Biochemist: Which surface of the target does the binder cover? We have an SLBB domain protein from Leptospira and a 91-residue minibinder.

Target: MFLKITKYLVAGLIVSCFAFYLKEHPEIRNHIYTPEMIEVSIKGPVKHPGVYNLESGSTGRDLIEKAGGLLPGASVKIEENGLNQLLVDGQALDLGKR

Starting binder: SDPEKAEFAAARVRAMLKMLTHKVFEMLDDPSVSKEEILDVIDKKEAEIYEVYDEFVAAARRAGGPDAEEEIEELEFEIIMHLLMLRVVVN

The predicted pose of the binder on its target:
Amino acid sequence: MFLKITKYLVAGLIVSCFAFYLKEHPEIRNHIYTPEMIEVSIKGPVKHPGVYNLESGSTGRDLIEKAGGLLPGASVKIEENGLNQLLVDGQALDLGKR
Amino acid sequence: SDPEKAEFAAARVRAMLKMLTHKVFEMLDDPSVSKEEILDVIDKKEAEIYEVYDEFVAAARRAGGPDAEEEIEELEFEIIMHLLMLRVVVN
């Protein structure tokens, strides 16, 4: 109990000092936290198939949404196709004909 | 499999935190965006992050590895510290 409370207090102080420094230094903030972009492609029953740039951490569902959503009558189910998983740079997502 | 589901959920939590950081810092540089708007974004994303975190906890406990409870605590600590950082930067 004391070790856990001490860990949170020490870490909280360190993080708060770091955060306060970042608040005052936008130049450093932008260097440290530049978004990592990935390039992915999508084919299949989506409104706009093609190549997209997404932020690292996007999922297959995010890519489908960016592509305008599934076409009417498409039978792709996000949960069944693992589309809640993270995309990797260079990935080609092929949803098939349906 | 439960170990793979836990791994993916943890990776998604970390990705959501990273994406939130980029969004918050982008909003901070936009003079048309108020502090309250940024804090609202953080609050909304915190709820979403904890939903995925709960998926991680469930999968990790089902997998039952010897370090499951330590991993659960460590990931929550990471969430708490990261969100603290963002809120201090905004305020």

Structural biologist: Binder helix 3 lies along the target's largely hydrophobic first helix, from K4 to K23. Binder helix 1 covers a more polar patch around target R29, Y33, E55 and Q85. All structures and binding effects here are computed estimates that experiments would have to confirm.

Biochemist: The starting binder is our template, the design to beat. The first trial is E73D/F77H. E73 forms a salt bridge with target K4, and F77 rests against target K7, Y8 and A11.

Structural biologist: The pair is predicted to be harmful, and no reliable bound arrangement emerges. Aspartate shortens the acid's reach and histidine makes the ring more polar; either could be responsible.

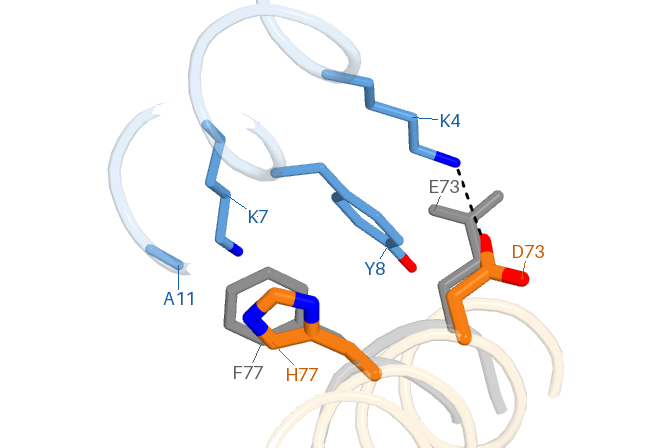
E73D/F77H is shown with target K4, K7, Y8 and A11, with old side chains gray, new ones orange and target residues blue. These views use one predicted model apiece and draw its polar contacts as dashes; the text counts only contacts that most of the models share.

Biochemist: What about L84S/M85L? L84 covers target G12 and V15, while M85 touches target V15 and A19.

Structural biologist: Predicted affinity decreases sharply, and the binder's placement becomes uncertain. Serine probably leaves a hydrophobic patch uncovered, and branched leucine may not fit where flexible methionine does.

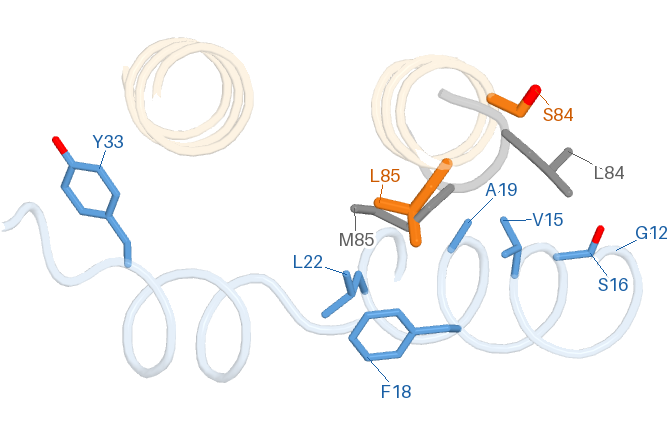
L84S/M85L appears near target G12, V15 and A19.

Biochemist: Next is F25L/F77Y. F25 leans on target R29 and Y33, and F77 on target K7, Y8 and A11.

Structural biologist: The modelled interaction gets much weaker, with no trustworthy geometry. Tyrosine's hydroxyl may lack room or a partner, but I cannot separate that from losing the ring at 25.

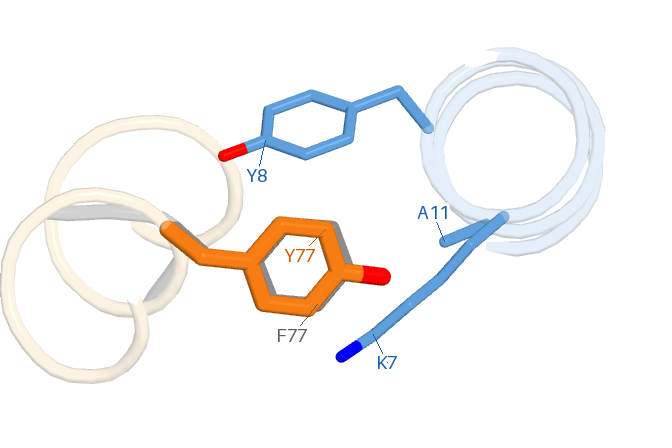
F77Y is shown beside target K7, Y8 and A11.

Biochemist: And R12A/M81W? R12 only grazes the target around N84 and L86, whereas M81 contacts target Y8, A11, G12 and V15.

Structural biologist: That is computed to be strongly unfavorable, leaving the complex ill-defined. Small target residues let the helices approach closely here, so a rigid indole might wedge them apart.

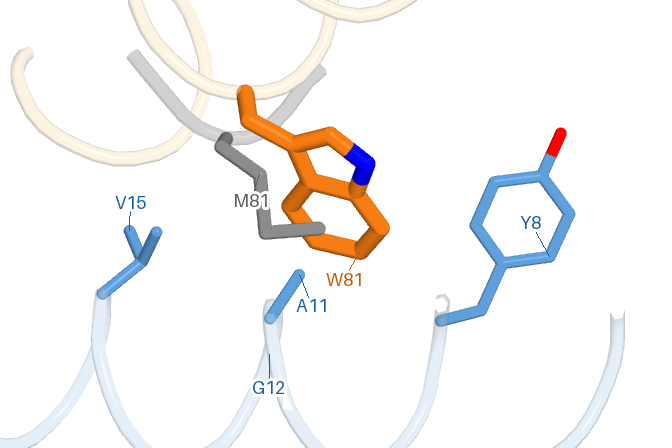
M81W appears with target Y8, A11, G12 and V15.

Biochemist: K18H/F77W changes the lysine paired with target E36 and the ring against target K7, Y8 and A11.

Structural biologist: It is predicted to be very harmful, and no convincing complex forms. Mostly neutral histidine is a poor salt-bridge partner, and tryptophan may be too bulky.

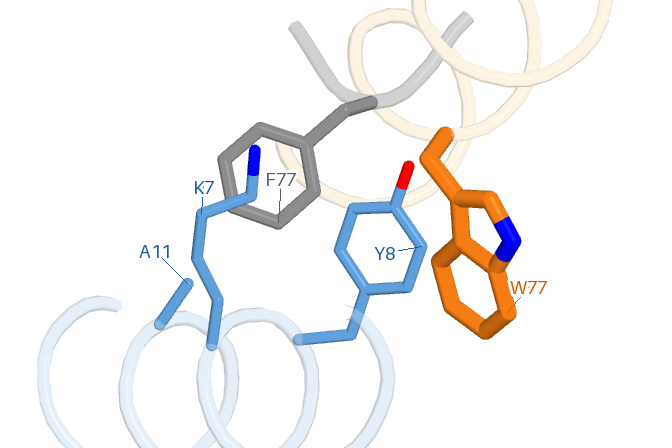
F77W is drawn against target K7, Y8 and A11.

Biochemist: How does F77Y/V89I fare? Besides that same ring, it changes a valine touching target A19.

Structural biologist: The modelled interaction gets weaker, again without a dependable structure. Both trials containing F77Y lose ground, which casts suspicion on the hydroxyl without isolating it.

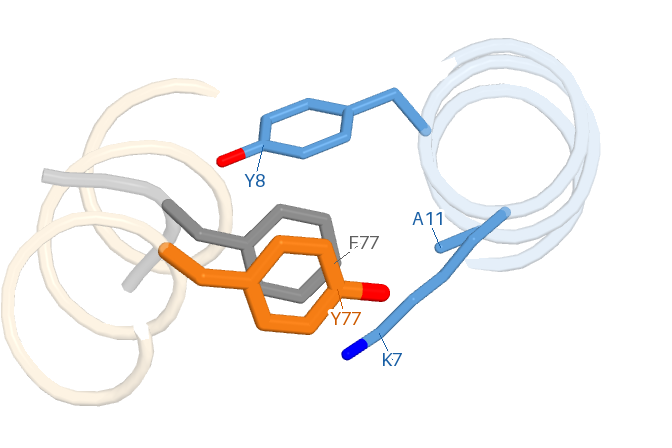
F77Y is shown near target K7, Y8 and A11.

Biochemist: Then comes F8Y/M27L. Binder F8 rests on target Q85, and M27 has no lasting target contact.

Structural biologist: The pair is predicted to be harmless, with no clear gain, so the template stays. The tyrosine touches target N84 and Q85 and hydrogen-bonds to their backbone, L27 remains unengaged, and binder E74 pairs with target K7. The new bonds may merely repay the cost of shedding water.

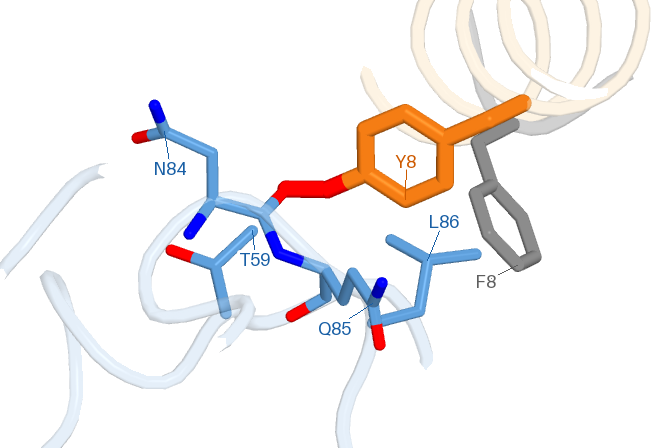
F8Y appears with target T59, N84, Q85 and L86.

Biochemist: What happens with I80L/V88P? I80 brushes target Y8, and V88 sits against target A19 and F20.

Structural biologist: Predicted affinity decreases steeply, and the docking is uncertain. Proline lacks the backbone hydrogen a helix needs, so it probably distorts the end of binder helix 3.

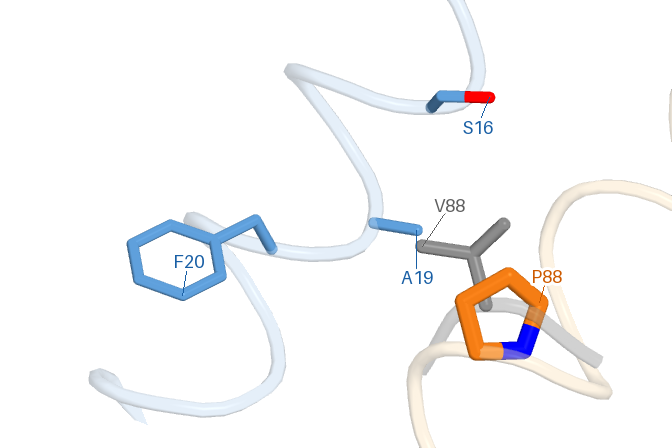
V88P is shown beside target S16, A19 and F20.

Biochemist: Consider A11V/M85A. Binder A11 hardly reaches target L86, while M85 lies on target V15 and A19.

Structural biologist: This is computed to be highly unfavorable, with no credible binding mode. Alanine likely leaves a gap where methionine sits, though valine's poorer fit to a helix could contribute.

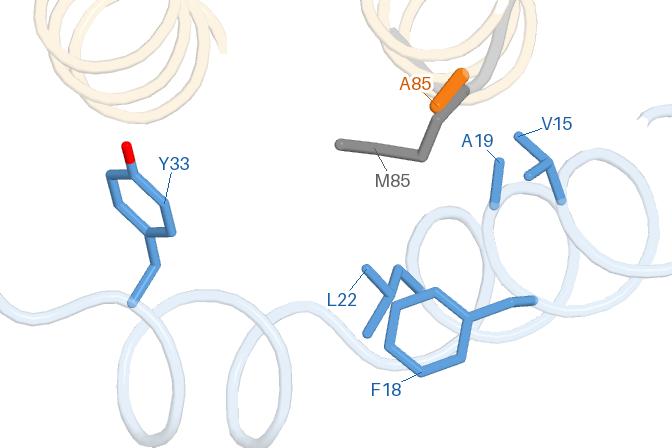
M85A is drawn with target V15, F18, A19, L22 and Y33.

Biochemist: And K18H/F25R? K18 pairs with target E36, and F25 contacts target R29 and Y33.

Structural biologist: The modelled interaction gets far weaker, and the binder finds no definite position. The pair plausibly sacrifices a salt bridge while putting positive charge beside target R29.

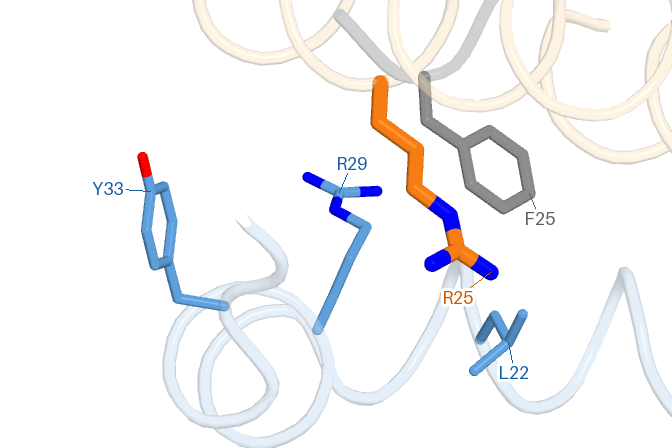
F25R appears near target L22, R29 and Y33.

Biochemist: Next is A11G/A15F. Binder A11 skims target L86, and A15 nestles against target G57 and L86.

Structural biologist: They are predicted to be harmful. The glycine makes no steady contact, while F15 reaches target E55, G57 and S58, and binder R12 pairs with target D62. However, binder F8 loses target Q85, M19 loses target G57, and H22 loses its hydrogen bond to target Y33's backbone. The ring may push helix 1 out of place, and glycine may loosen it.

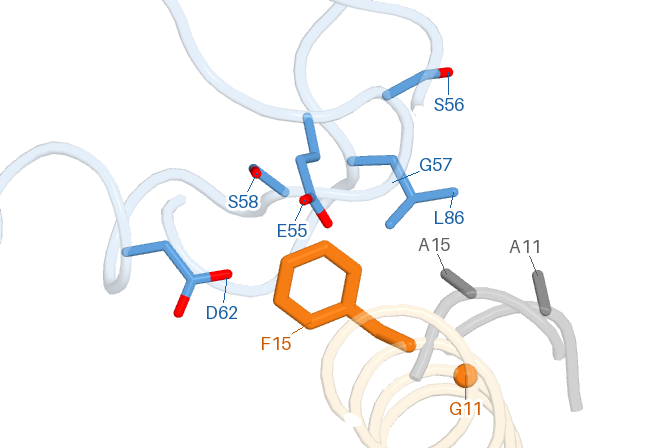
A11G/A15F is shown with target E55, G57, S58, D62 and L86.

Biochemist: What of F8Q/F25V? It replaces the ring on target Q85 and the one on target R29 and Y33.

Structural biologist: Predicted affinity increases, and this becomes the template. Q8 still touches target Q85, and V25 adds target N30 to its contacts. Binder R12 settles against target N84 and E74 pairs with target K7, although H22 loses its backbone hydrogen bond. Less bulky side chains may seat better on this polar surface, but neither change earns individual credit.

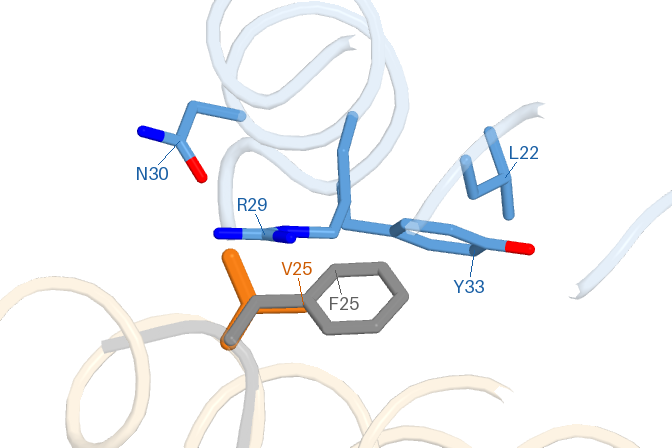
F25V appears with target L22, R29, N30 and Y33.

Biochemist: On that template, take Q8N/H22N. Q8 touches target Q85; H22 contacts target Y33 and P35 and hydrogen-bonds to target E55.

Structural biologist: The modelled interaction gets stronger, so both changes carry forward. N8 keeps target Q85, and N22 keeps target P35 and the bond to E55, giving up Y33. Binder M85 gains target F18, while M19 loses target S58. Compact amides may allow a closer fit, though the contacts do not clearly explain the gain.

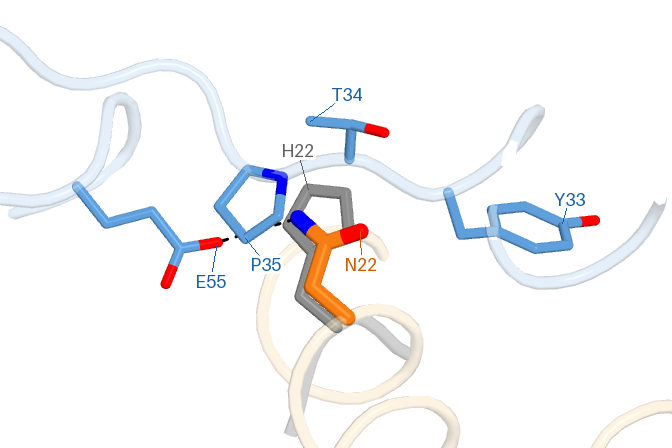
H22N is shown near target Y33, T34, P35 and E55.

Biochemist: How about N22R/I72E? N22 touches target P35 and bonds to E55, whereas I72 has no steady target partner.

Structural biologist: That is predicted to be severely harmful, with no well-defined complex. Despite nearby acids, arginine may be too long for this site. Glutamate at 72 could also destabilize the binder's fold.

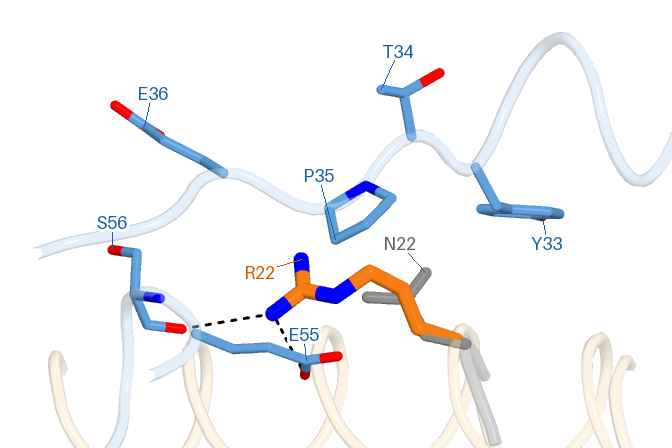
N22R is drawn with target Y33, P35, E36 and E55.

Biochemist: And A11L/V88A? Binder A11 is at the fringe of target L86, and V88 rests on target A19.

Structural biologist: The pair is computed to be unfavorable. L11 still only brushes target L86, and A88 scarcely reaches target A19 and K23. Binder M81 and L84 both lose target G12, and M85 loses target F18, suggesting that helix 3 is less well seated.

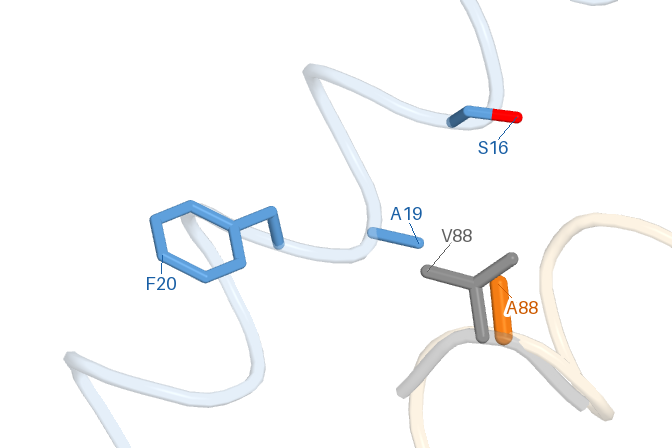
V88A appears beside target S16, A19 and F20.

Biochemist: Now F77V/M85I. F77 covers target K7, Y8 and A11, and M85 spans target V15, F18 and A19.

Structural biologist: Predicted affinity decreases greatly, and the arrangement is unreliable. Both replacements remain hydrophobic, but these short, beta-branched side chains probably lack the reach and shape needed.

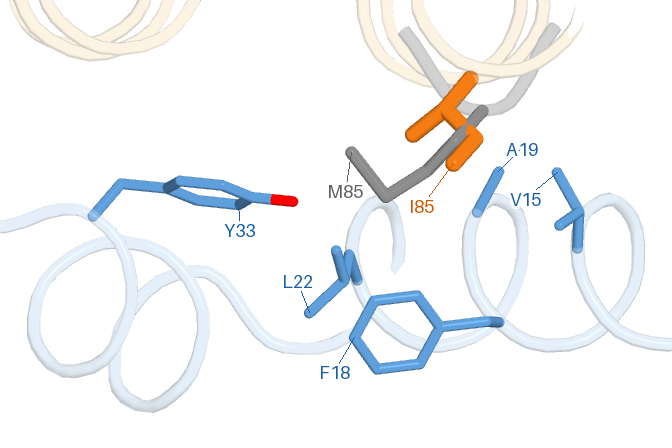
M85I is shown with target V15, F18, A19, L22 and Y33.

Biochemist: What does D29N/V89I do? Binder D29 forms a salt bridge with target R29 and a hydrogen bond with target N30. V89 touches target A19 and L22.

Structural biologist: It is predicted to be helpful and becomes the template. N29 hydrogen-bonds to both target residues, so the charge appears dispensable. I89 keeps the same partners, perhaps filling the space better. Its success here also points toward F77Y as the earlier problem, though the template differs.

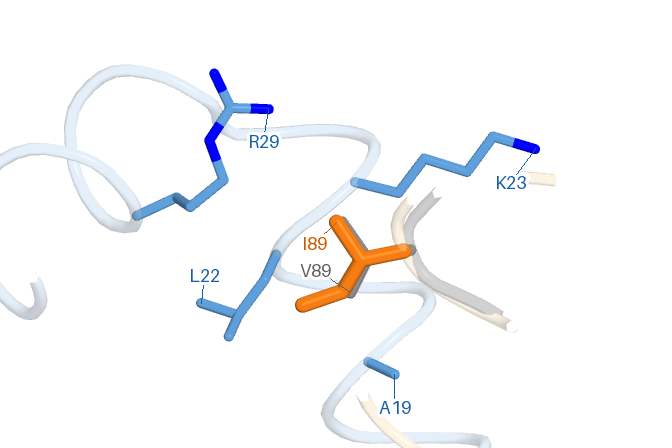
V89I appears near target A19, L22, K23 and R29.

Biochemist: Then N29S/L84G. Binder N29 bonds to target R29 and N30, and L84 covers target G12 and V15.

Structural biologist: The modelled interaction gets much weaker. S29 bonds only to target N30, and G84 makes no lasting contact. Binder I89 gains target R29 and K35 moves away from like-charged target K23, but F77 loses target K7 and M81 loses target Y8. As with serine at 84, removing leucine probably undermines the helix packing.

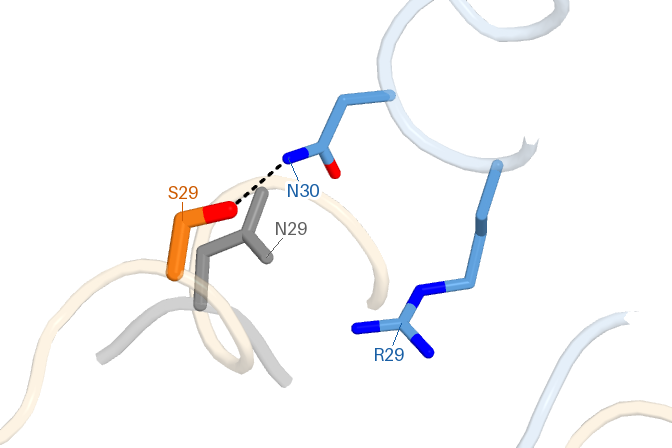
N29S is shown with target R29 and N30.

Biochemist: Which design comes out best overall?

Structural biologist: The one carrying F8N/H22N/F25V/D29N/V89I. Its predicted binding is far stronger than the starting binder's, and its interface is modelled with confidence.

Final binder: SDPEKAENAAARVRAMLKMLTNKVVEMLNDPSVSKEEILDVIDKKEAEIYEVYDEFVAAARRAGGPDAEEEIEELEFEIIMHLLMLRVIVN

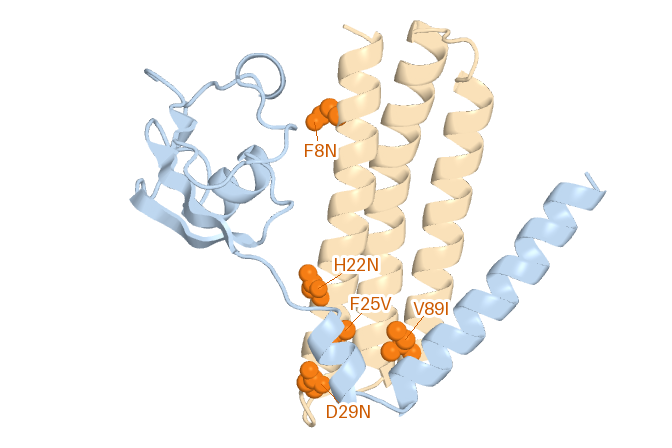
The whole final complex shows the target pale blue, the binder pale orange and side chains differing from the start as orange spheres.

Biochemist: So what does this target want from a binder?

Structural biologist: The predictions favor a closely fitted hydrophobic stripe along the target's first helix: phenylalanine at binder 77, methionines at 81 and 85, leucine at 84, valine at 88 and isoleucine at 89. Binder E73 and E74 complement target K4 and K7.

On the polar patch, they favor compact side chains: asparagine at binder 8, alanine at 15, valine at 25, and asparagines at 22 and 29 that hydrogen-bond to target E55, R29 and N30.

They disfavor replacing binder F77 or M85, shrinking 84 or 88, adding bulk at 15 or 81, arginine at 22 or 25, and proline within the contact helix. Since every trial pairs two changes, each single-position preference remains an inference.